# A minibinder against the nickel metallochaperone HypA

The binder covers two neighbouring features of HypA from an Elusimicrobiota bacterium: the edge of a β-strand near the C-terminus and a helical stretch near the N-terminus. Every structure and outcome described here is computed, and no affinity has been measured.

Target: MHEHATIDGIVKAILKDPSLKGASKVSEVFLRIGALEFHSEAAFRQGFEVAVQGTVLAGAALRLDVVLPELKCEACGHKDVCREGEVDPHEKLPVRECPKCQSLARISGGRGVDKIELSVEGR

Starting binder, 65 residues: MTMRYRVTLENTEDGIHVTLTADNGEASVELNVRGRFLPDVFDSDEDIEAMEELVEAFEELVEAA

This is the structural model for those sequences.
Amino acid sequence: MHEHATIDGIVKAILKDPSLKGASKVSEVFLRIGALEFHSEAAFRQGFEVAVQGTVLAGAALRLDVVLPELKCEACGHKDVCREGEVDPHEKLPVRECPKCQSLARISGGRGVDKIELSVEGR
Amino acid sequence: MTMRYRVTLENTEDGIHVTLTADNGEASVELNVRGRFLPDVFDSDEDIEAMEELVEAFEELVEAA
Repeated sequence: MHEHATIDGIVKAILKDPSLKGASKVSEVFLRIGALEFHSEAAFRQGFEVAVQGTVLAGAALRLDVVLPELKCEACGHKDVCREGEVDPHEKLPVRECPKCQSLARISGGRGVDKIELSVEGR
Repeated sequence: MTMRYRVTLENTEDGIHVTLTADNGEASVELNVRGRFLPDVFDSDEDIEAMEELVEAFEELVEAA
């Protein structure tokens, strides 16, 4: 359950933020997150909502900027963005044929969390 | 007036950038933390340690990819 570990890690990290001392609420959580961190955006959002219950994050709006994996062909320079569902999150080193030249091209990106932003209200 | 804060952690080519923006509706301040630049708002040893733990936790999320 990779999604749950990622969600738990995000929530645990956010709750370490000393600027939350004295906060009355967190109104919004923004994440820039790779598409390969979850199977479904809806399931990720639901899991996040559950994980934040009982914390200052409860009720915060979750805004996602989902980063898609990218095919980059080193043989001919062709680039594509992989759409949702085109890459299995369980593939460790995805490789596909380039649509231009049929050389094998690597698929990269679309993993990890590379930006977190909190909107916080104090008293 | 309610004090509003925006706390940003972002992985960049130059490393982890932490920005704190505080705004009371009349004025705002932006503080950047990068390596040797800690915000003045975190001037207790406890708060500095908490911020370092936050950055470490975020780095693990970046590296989980």

Initially, the binder's first strand pairs with the target strand around Ile116, Leu118 and Val120, while its helix lies against target Ala13 and Pro18. Each design is compared with the parent, the best binder so far, and its replacements are carried forward only where stated. Replaced residues always belong to the binder.

## The paired strand and the helix beside it

With Thr2 to Pro, Asn32 to Val and Met51 to Val, the binder is predicted to hold HypA more loosely. Thr2 rests against target Glu121, whereas proline only grazes target Gly122 and Arg123. Position 51 keeps its contact with target Pro18, and position 32 has no steady partner either way. These small differences leave the cause unclear.

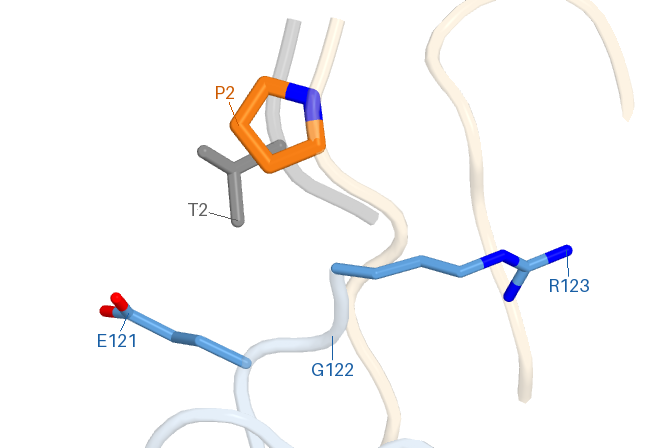
Thr2 to Pro near target Glu121, Gly122 and Arg123, with the old side chain gray, the new one orange and target residues blue. The close-ups each come from a single predicted structure, whose polar contacts are dashed; a bond that most other predictions lack is treated as absent in the text.

A design combining Glu10 to Leu, Phe58 to Glu and Ala65 to Glu is judged worse in predicted binding. Leucine still meets target Lys115 but cannot keep the salt bridge to target Arg32. The new glutamates give up the contacts of Phe58 with target Val113 through Ile116 and of Ala65 with target Arg111, and the binder shifts. Putting a charge in place of a well-seated aromatic ring is plausibly part of the cost.

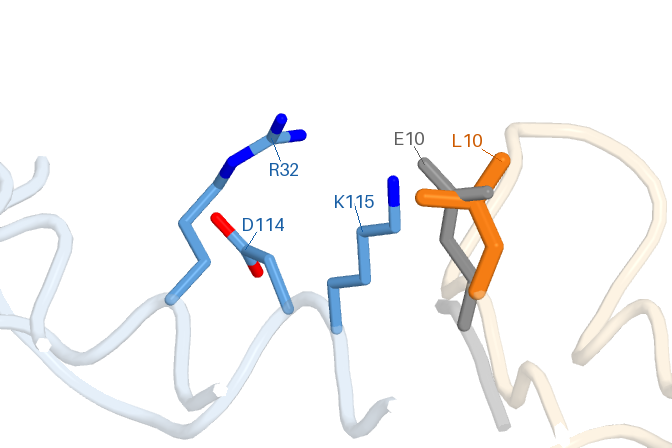
Glu10 to Leu beside target Arg32, Asp114 and Lys115.

Predicted affinity goes down for Val7 to Asn, Glu10 to Asp and Ala50 to Phe. In the parent, Val7 pairs with the backbone of target Leu118, Glu10 reaches target Arg32, and Ala50 touches target Pro18. The variant cannot be placed reliably, so its contacts are unknown. Asparagine and aspartate both favor β-strands less than the residues they replace, which may matter here.

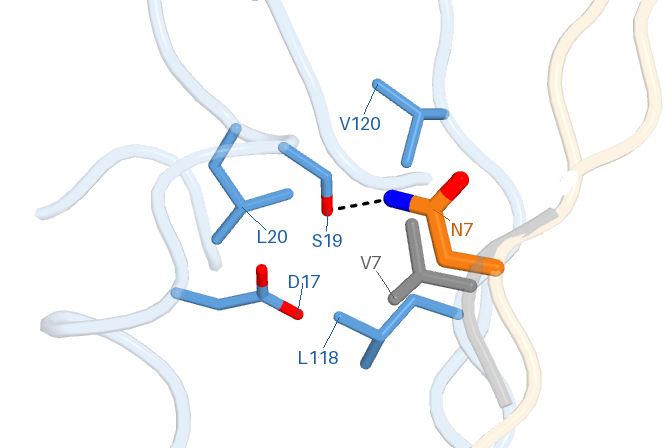
Val7 to Asn among target Asp17, Ser19, Leu20, Leu118 and Val120.

Following Phe42 to Asp and Ala57 to Gly, the binder is expected to bind more weakly. Phe42 originally lies against target Pro18, and Ala57 against target Ala13 and Lys16. No dependable arrangement emerges for the variant. Both replacements remove nonpolar surface, and glycine may also destabilize the helix.

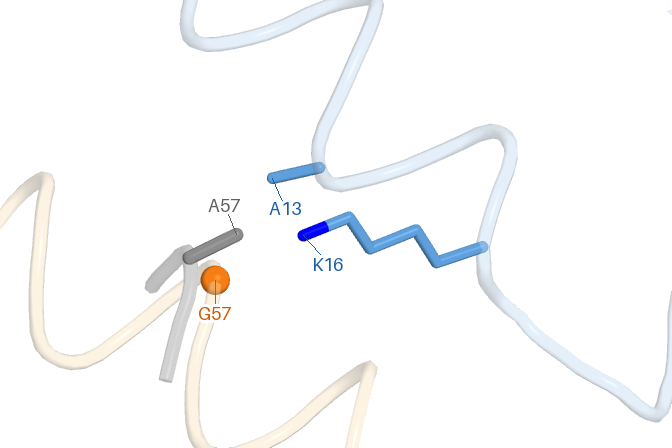
Ala57 to Gly opposite target Ala13 and Lys16.

With Leu9 to Arg, Glu10 to Ser and Asp47 to Gly, the modelled hold loosens, and the binder's position is again uncertain. Serine and glycine cannot reproduce the parent's salt bridges to target Arg32 and Lys21, respectively. Arginine also brings a charge to where Leu9 pairs with target Ile116. Any of these could contribute.

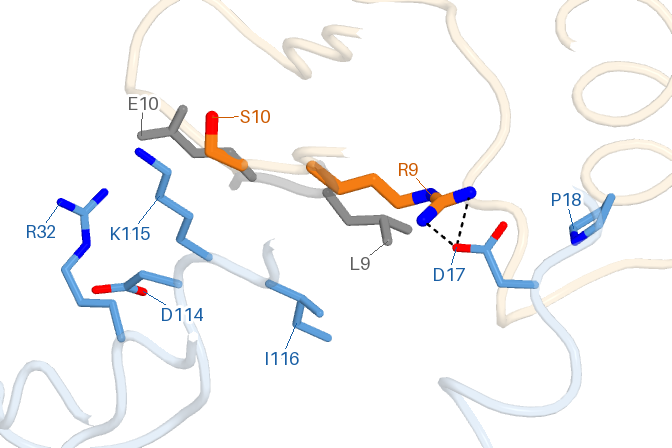
Leu9 to Arg and Glu10 to Ser, with target Asp17, Pro18, Arg32 and Asp114 through Ile116.

The design with Arg6 to Lys and Thr8 to Ile is predicted to bind much like the parent. Lysine turns a simple contact with target Glu117 into a salt bridge. Isoleucine stays against target Lys115 and Glu117 but lacks threonine's hydrogen bond to the latter. The gain and loss may cancel, or both may be minor.

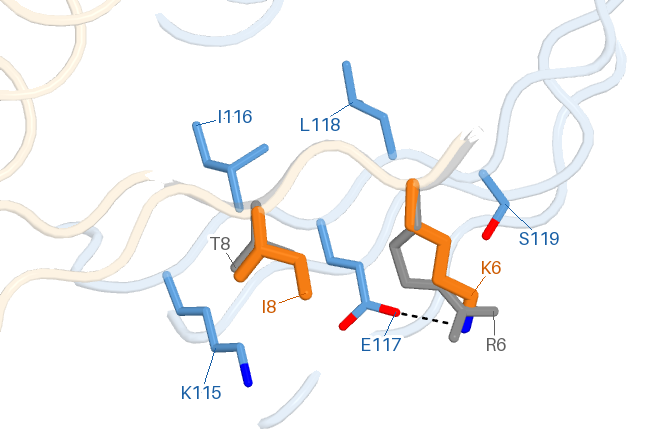
Thr8 to Ile and Arg6 to Lys along target Lys115 through Ser119.

## The surface around target Pro18

The variant carrying Arg34 to Pro, Ile48 to Val and Met51 to Val is judged far better in predicted binding, and it becomes the parent. Ile48 had no steady partner, but Val48 now joins Val51 against target Pro18, whose nonpolar ring suits these compact side chains. Position 34 makes no steady contact before or after.

The binder also settles differently. Its Val7 and Leu9 gain side-chain contact with target Leu118 and Ile116, and its Asn11 hydrogen-bonds to the backbone of target Val113. Binder Asp47, Ala50 and Leu54 lose their contacts with target Lys21, Pro18 and Asp17, respectively. A closer fit along the strand may explain the gain, but no single replacement can be credited, and Val51 also appeared in a weaker design.

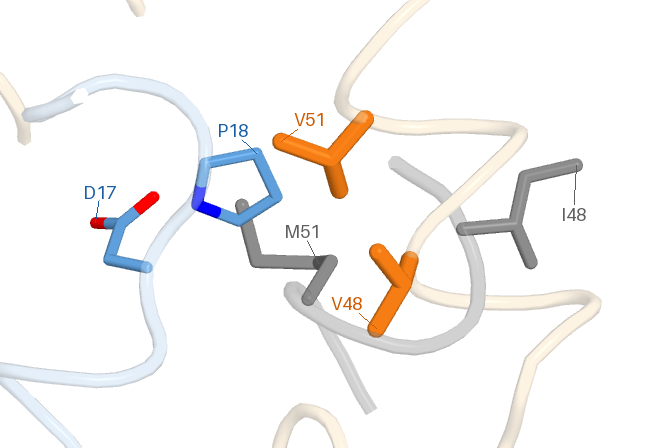
Met51 to Val and Ile48 to Val near target Asp17 and Pro18, with the old binder laid onto the new pose.

Predicted affinity falls steeply for Arg4 to Lys, Leu9 to Val and Phe42 to Arg. Lysine preserves the contact with target Glu121. Valine keeps the backbone bond to target Ile116 but loses leucine's side-chain contact. In this parent, Phe42 spans target Lys16, Asp17 and Pro18; arginine instead touches target Ala13 and forms a salt bridge with Asp17. Binder Asp43 also loses its salt bridge to target Lys16. The new charge pair apparently cannot offset these losses.

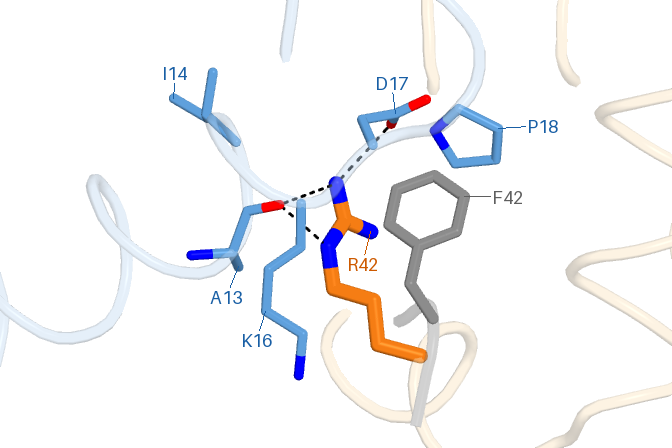
Phe42 to Arg beside target Ala13, Ile14, Lys16, Asp17 and Pro18.

Following Tyr5 to Leu and Leu9 to Arg, binding is predicted to be much weaker. Both backbone pairings survive. Leu5, however, loses tyrosine's hydrogen bond to the backbone of target Ser19 and trades side-chain contact with target Val120 for Arg123. Arg9 exchanges nonpolar contact with target Ile116 for a salt bridge to target Asp17. Backbone pairing alone seems insufficient to preserve the hold.

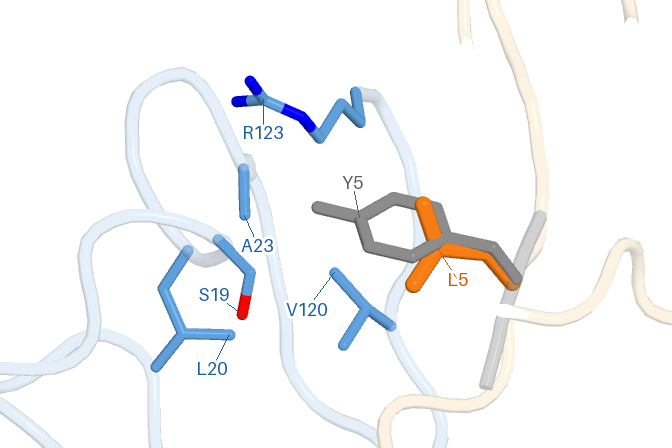
Tyr5 to Leu among target Ser19, Leu20, Ala23, Val120 and Arg123.

With Arg4 to Leu, Leu38 to Lys and Phe42 to Gln, the computed hold loosens greatly. Position 4 still meets target Glu121, but Lys38 abandons leucine's contacts with target Asp114 through Ile116, and Gln42 only brushes target Lys16. Binder Asp43 loses its salt bridge and sits near the like-charged target Asp17. This loop probably needs its hydrophobic side chains to stay seated.

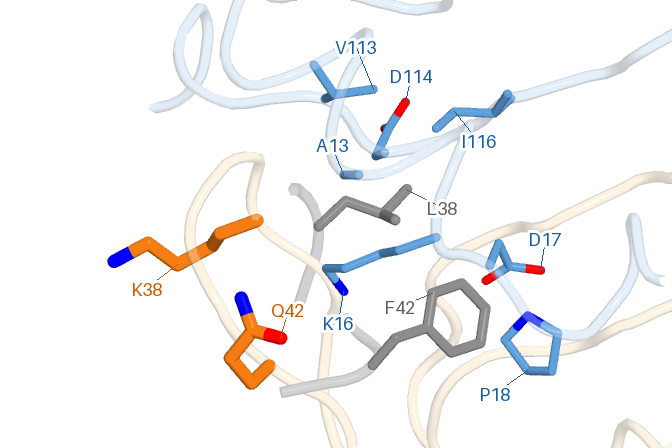
Phe42 to Gln and Leu38 to Lys, with target Ala13, Lys16 through Pro18, Val113, Asp114 and Ile116.

Thr8 to Ile together with Leu9 to Tyr is expected to bind about as tightly as the parent. Ile8 touches target Glu117 without threonine's hydrogen bond, while binder Arg6 gains a salt bridge to that residue. Tyr9 keeps only the backbone bond to target Ile116, but lies against target Asp17 and hydrogen-bonds to it. Leucine's side-chain contact is therefore replaceable, perhaps because the ring supplies other packing.

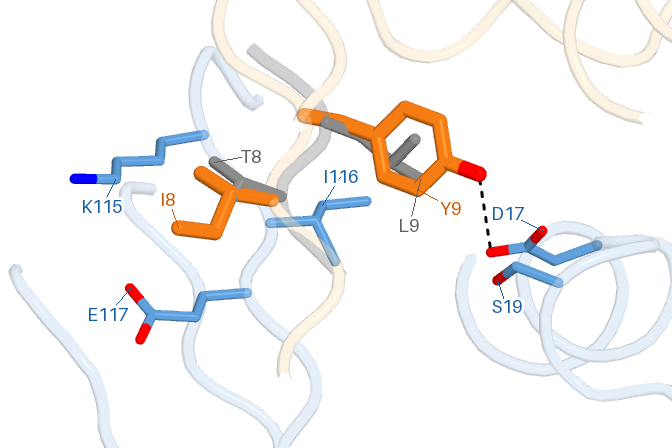
Leu9 to Tyr and Thr8 to Ile near target Asp17, Ser19 and Lys115 through Glu117.

A design with Arg4 to Lys, Glu10 to Lys and Phe42 to Val is judged far worse in predicted binding. Lys4 stays on target Glu121, while Lys10 loses the salt bridge to target Arg32 and only skims target Asp114 and Lys115. Val42 makes none of phenylalanine's contacts, and binder Asp43 again parts from target Lys16. Valine may be too short for this site despite being hydrophobic.

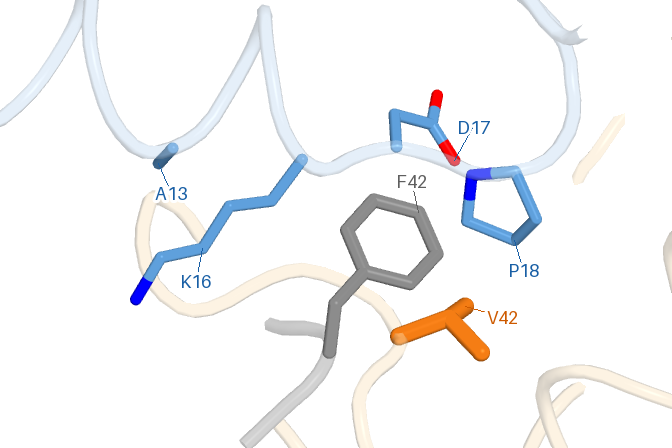
Phe42 to Val facing target Ala13, Lys16, Asp17 and Pro18.

## The strand beside target Arg32 and Lys115

Predicted affinity drops sharply for Glu10 to Tyr, Pro39 to Gln and Val48 to Thr. In the parent, these positions meet target Arg32 and Lys115, Gly9, and Pro18, respectively. The variant has no trustworthy placement. Losing a charge pair, freeing the loop and bringing a hydroxyl to Pro18 are all possible causes.

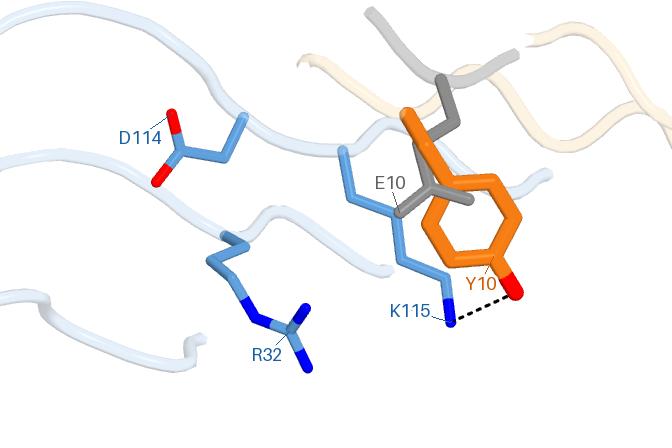
Glu10 to Tyr next to target Arg32, Asp114 and Lys115.

Following Arg6 to Tyr, Glu10 to Lys and Glu59 to Asp, predicted binding is about as strong as before. Position 6 moves from target Glu117 to Ser119, and Asp59 retains the salt bridge to target Arg123. Lys10 still touches target Lys115 but now puts a positive charge near target Arg32. Tolerance of this reversal suggests that the Arg32 salt bridge is dispensable, and points toward Val42 as the main liability in the earlier Lys10 design.

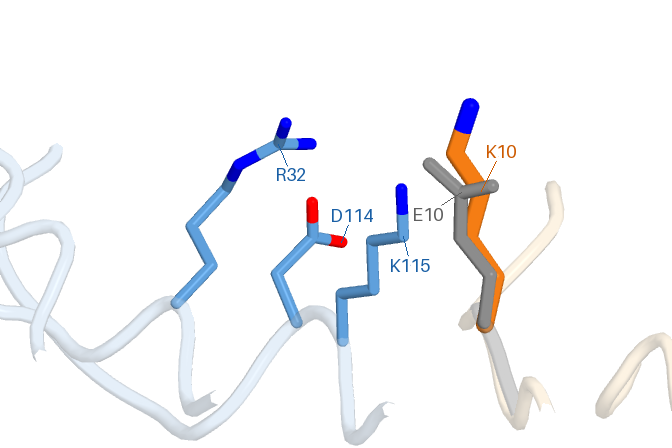
Glu10 to Lys close to target Arg32, Asp114 and Lys115.

With Arg6 to Ala, Glu10 to Pro and Val41 to Met, the predicted hold is far looser, and the binder cannot be located with confidence. In the parent, Arg6 meets target Glu117, Glu10 meets target Arg32 and Lys115, and Val41 only grazes target Ala13. Proline is a plausible cause, since it lacks an amide hydrogen and could distort the strand between binder Leu9 and Asn11, both paired with the target.

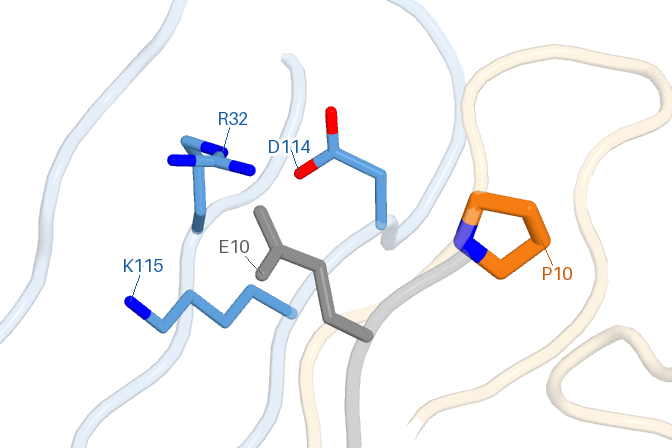
Glu10 to Pro near target Arg32, Asp114 and Lys115, with the variant laid onto the earlier design's pose.

## The binder's N-terminus and target Ser19

Arg4 to Tyr combined with Tyr5 to Ser is predicted to match the parent. Ser5 keeps the backbone pairing with target Val120 but loses the side-chain contact and the hydrogen bond to target Ser19. Tyr4 leaves target Glu121, takes over the bond to the Ser19 backbone, and also hydrogen-bonds to target Arg123. One tyrosine appears to stand in for the other, a compensation absent from the Leu5 design.

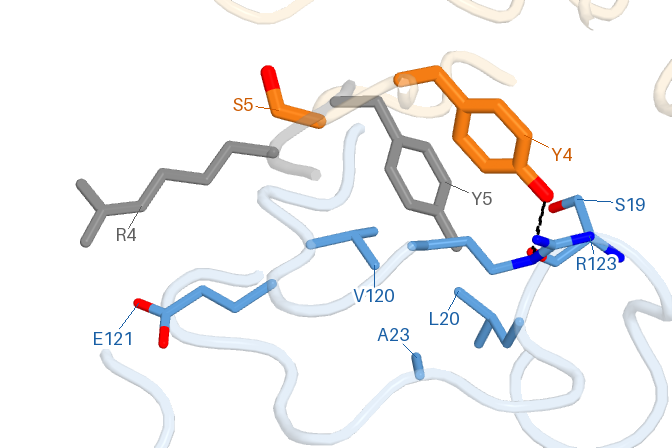
Tyr5 to Ser and Arg4 to Tyr among target Ser19, Leu20, Ala23, Val120, Glu121 and Arg123.

The variant with Thr2 to Pro and Ile16 to Leu is judged better in predicted binding and becomes the parent. Proline again leaves target Glu121 and lightly touches target Gly122 and Arg123. Position 16 has no steady target contact, and binder Asn11 loses its hydrogen bond to target Val113. The contacts do not explain the gain, and Pro2 earlier accompanied a loss on a different parent.

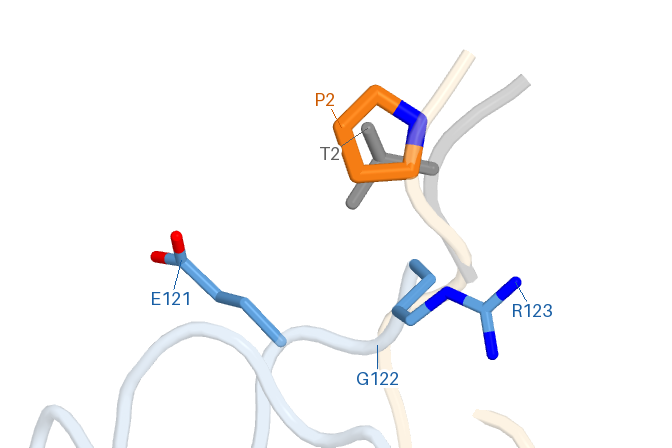
Thr2 to Pro alongside target Glu121, Gly122 and Arg123.

Predicted affinity stays about level for Arg6 to Leu, Leu20 to Phe and Asp43 to Glu. Each keeps its partner: Leu6 touches target Glu117, Phe20 touches target Ser19, and Glu43 forms the salt bridge to target Lys16. Binder Val7 loses contact with Ser19 at little apparent cost.

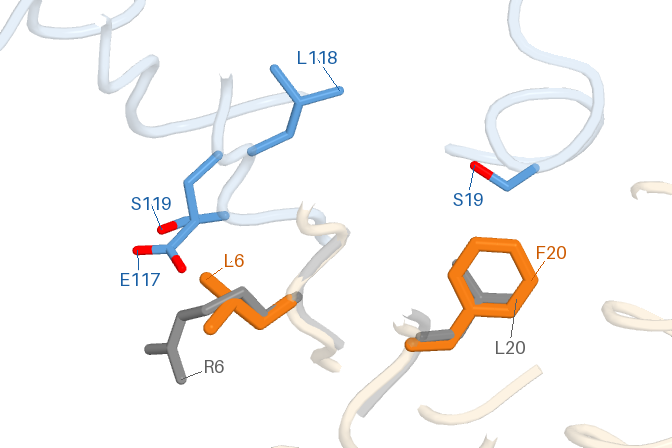
Arg6 to Leu and Leu20 to Phe near target Ser19, Glu117, Leu118 and Ser119.

## The complete interface

The best design carries Thr2 to Pro, Ile16 to Leu, Arg34 to Pro, Ile48 to Val and Met51 to Val. It is predicted to bind far better than the starting binder, through a confidently modelled interface.

Its sequence is: MPMRYRVTLENTEDGLHVTLTADNGEASVELNVPGRFLPDVFDSDEDVEAVEELVEAFEELVEAA

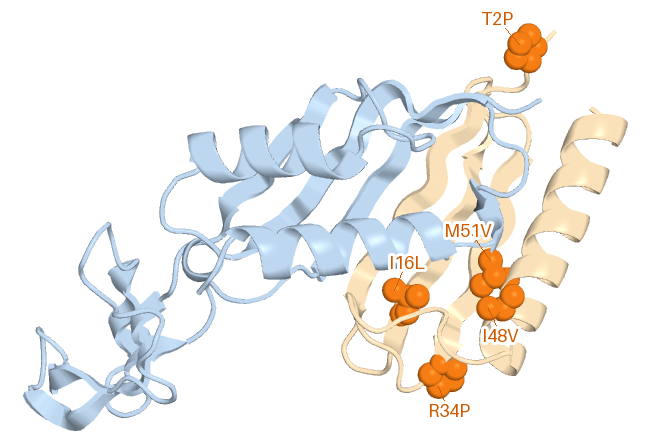
The final complex, with the target pale blue, the binder pale orange and side chains that differ from the start as orange spheres.

The predictions favor an unbroken strand in which binder positions 3, 5, 7, 9 and 11 pair with target Gly122, Val120, Leu118, Ile116 and Asp114. Along it, they favor valine at 7, leucine or tyrosine at 9, and a tyrosine at 5 or 4 that reaches the backbone of target Ser19. Binder positions 6 and 8 accept varied side chains, and position 10 can do without its negative charge.

Beside the strand, the favored binder has hydrophobic Leu38 against target Asp114 through Ile116, the large ring of Phe42 across target Lys16 through Pro18, an acidic residue at 43 for Lys16, and compact valines at 48 and 51 against Pro18. Because replacements came in groups, each preference is an inference. The predictions argue against proline within the paired strand, against small or polar residues at 42, and against trading the nonpolar contacts at 9 and 42 for salt bridges to target Asp17.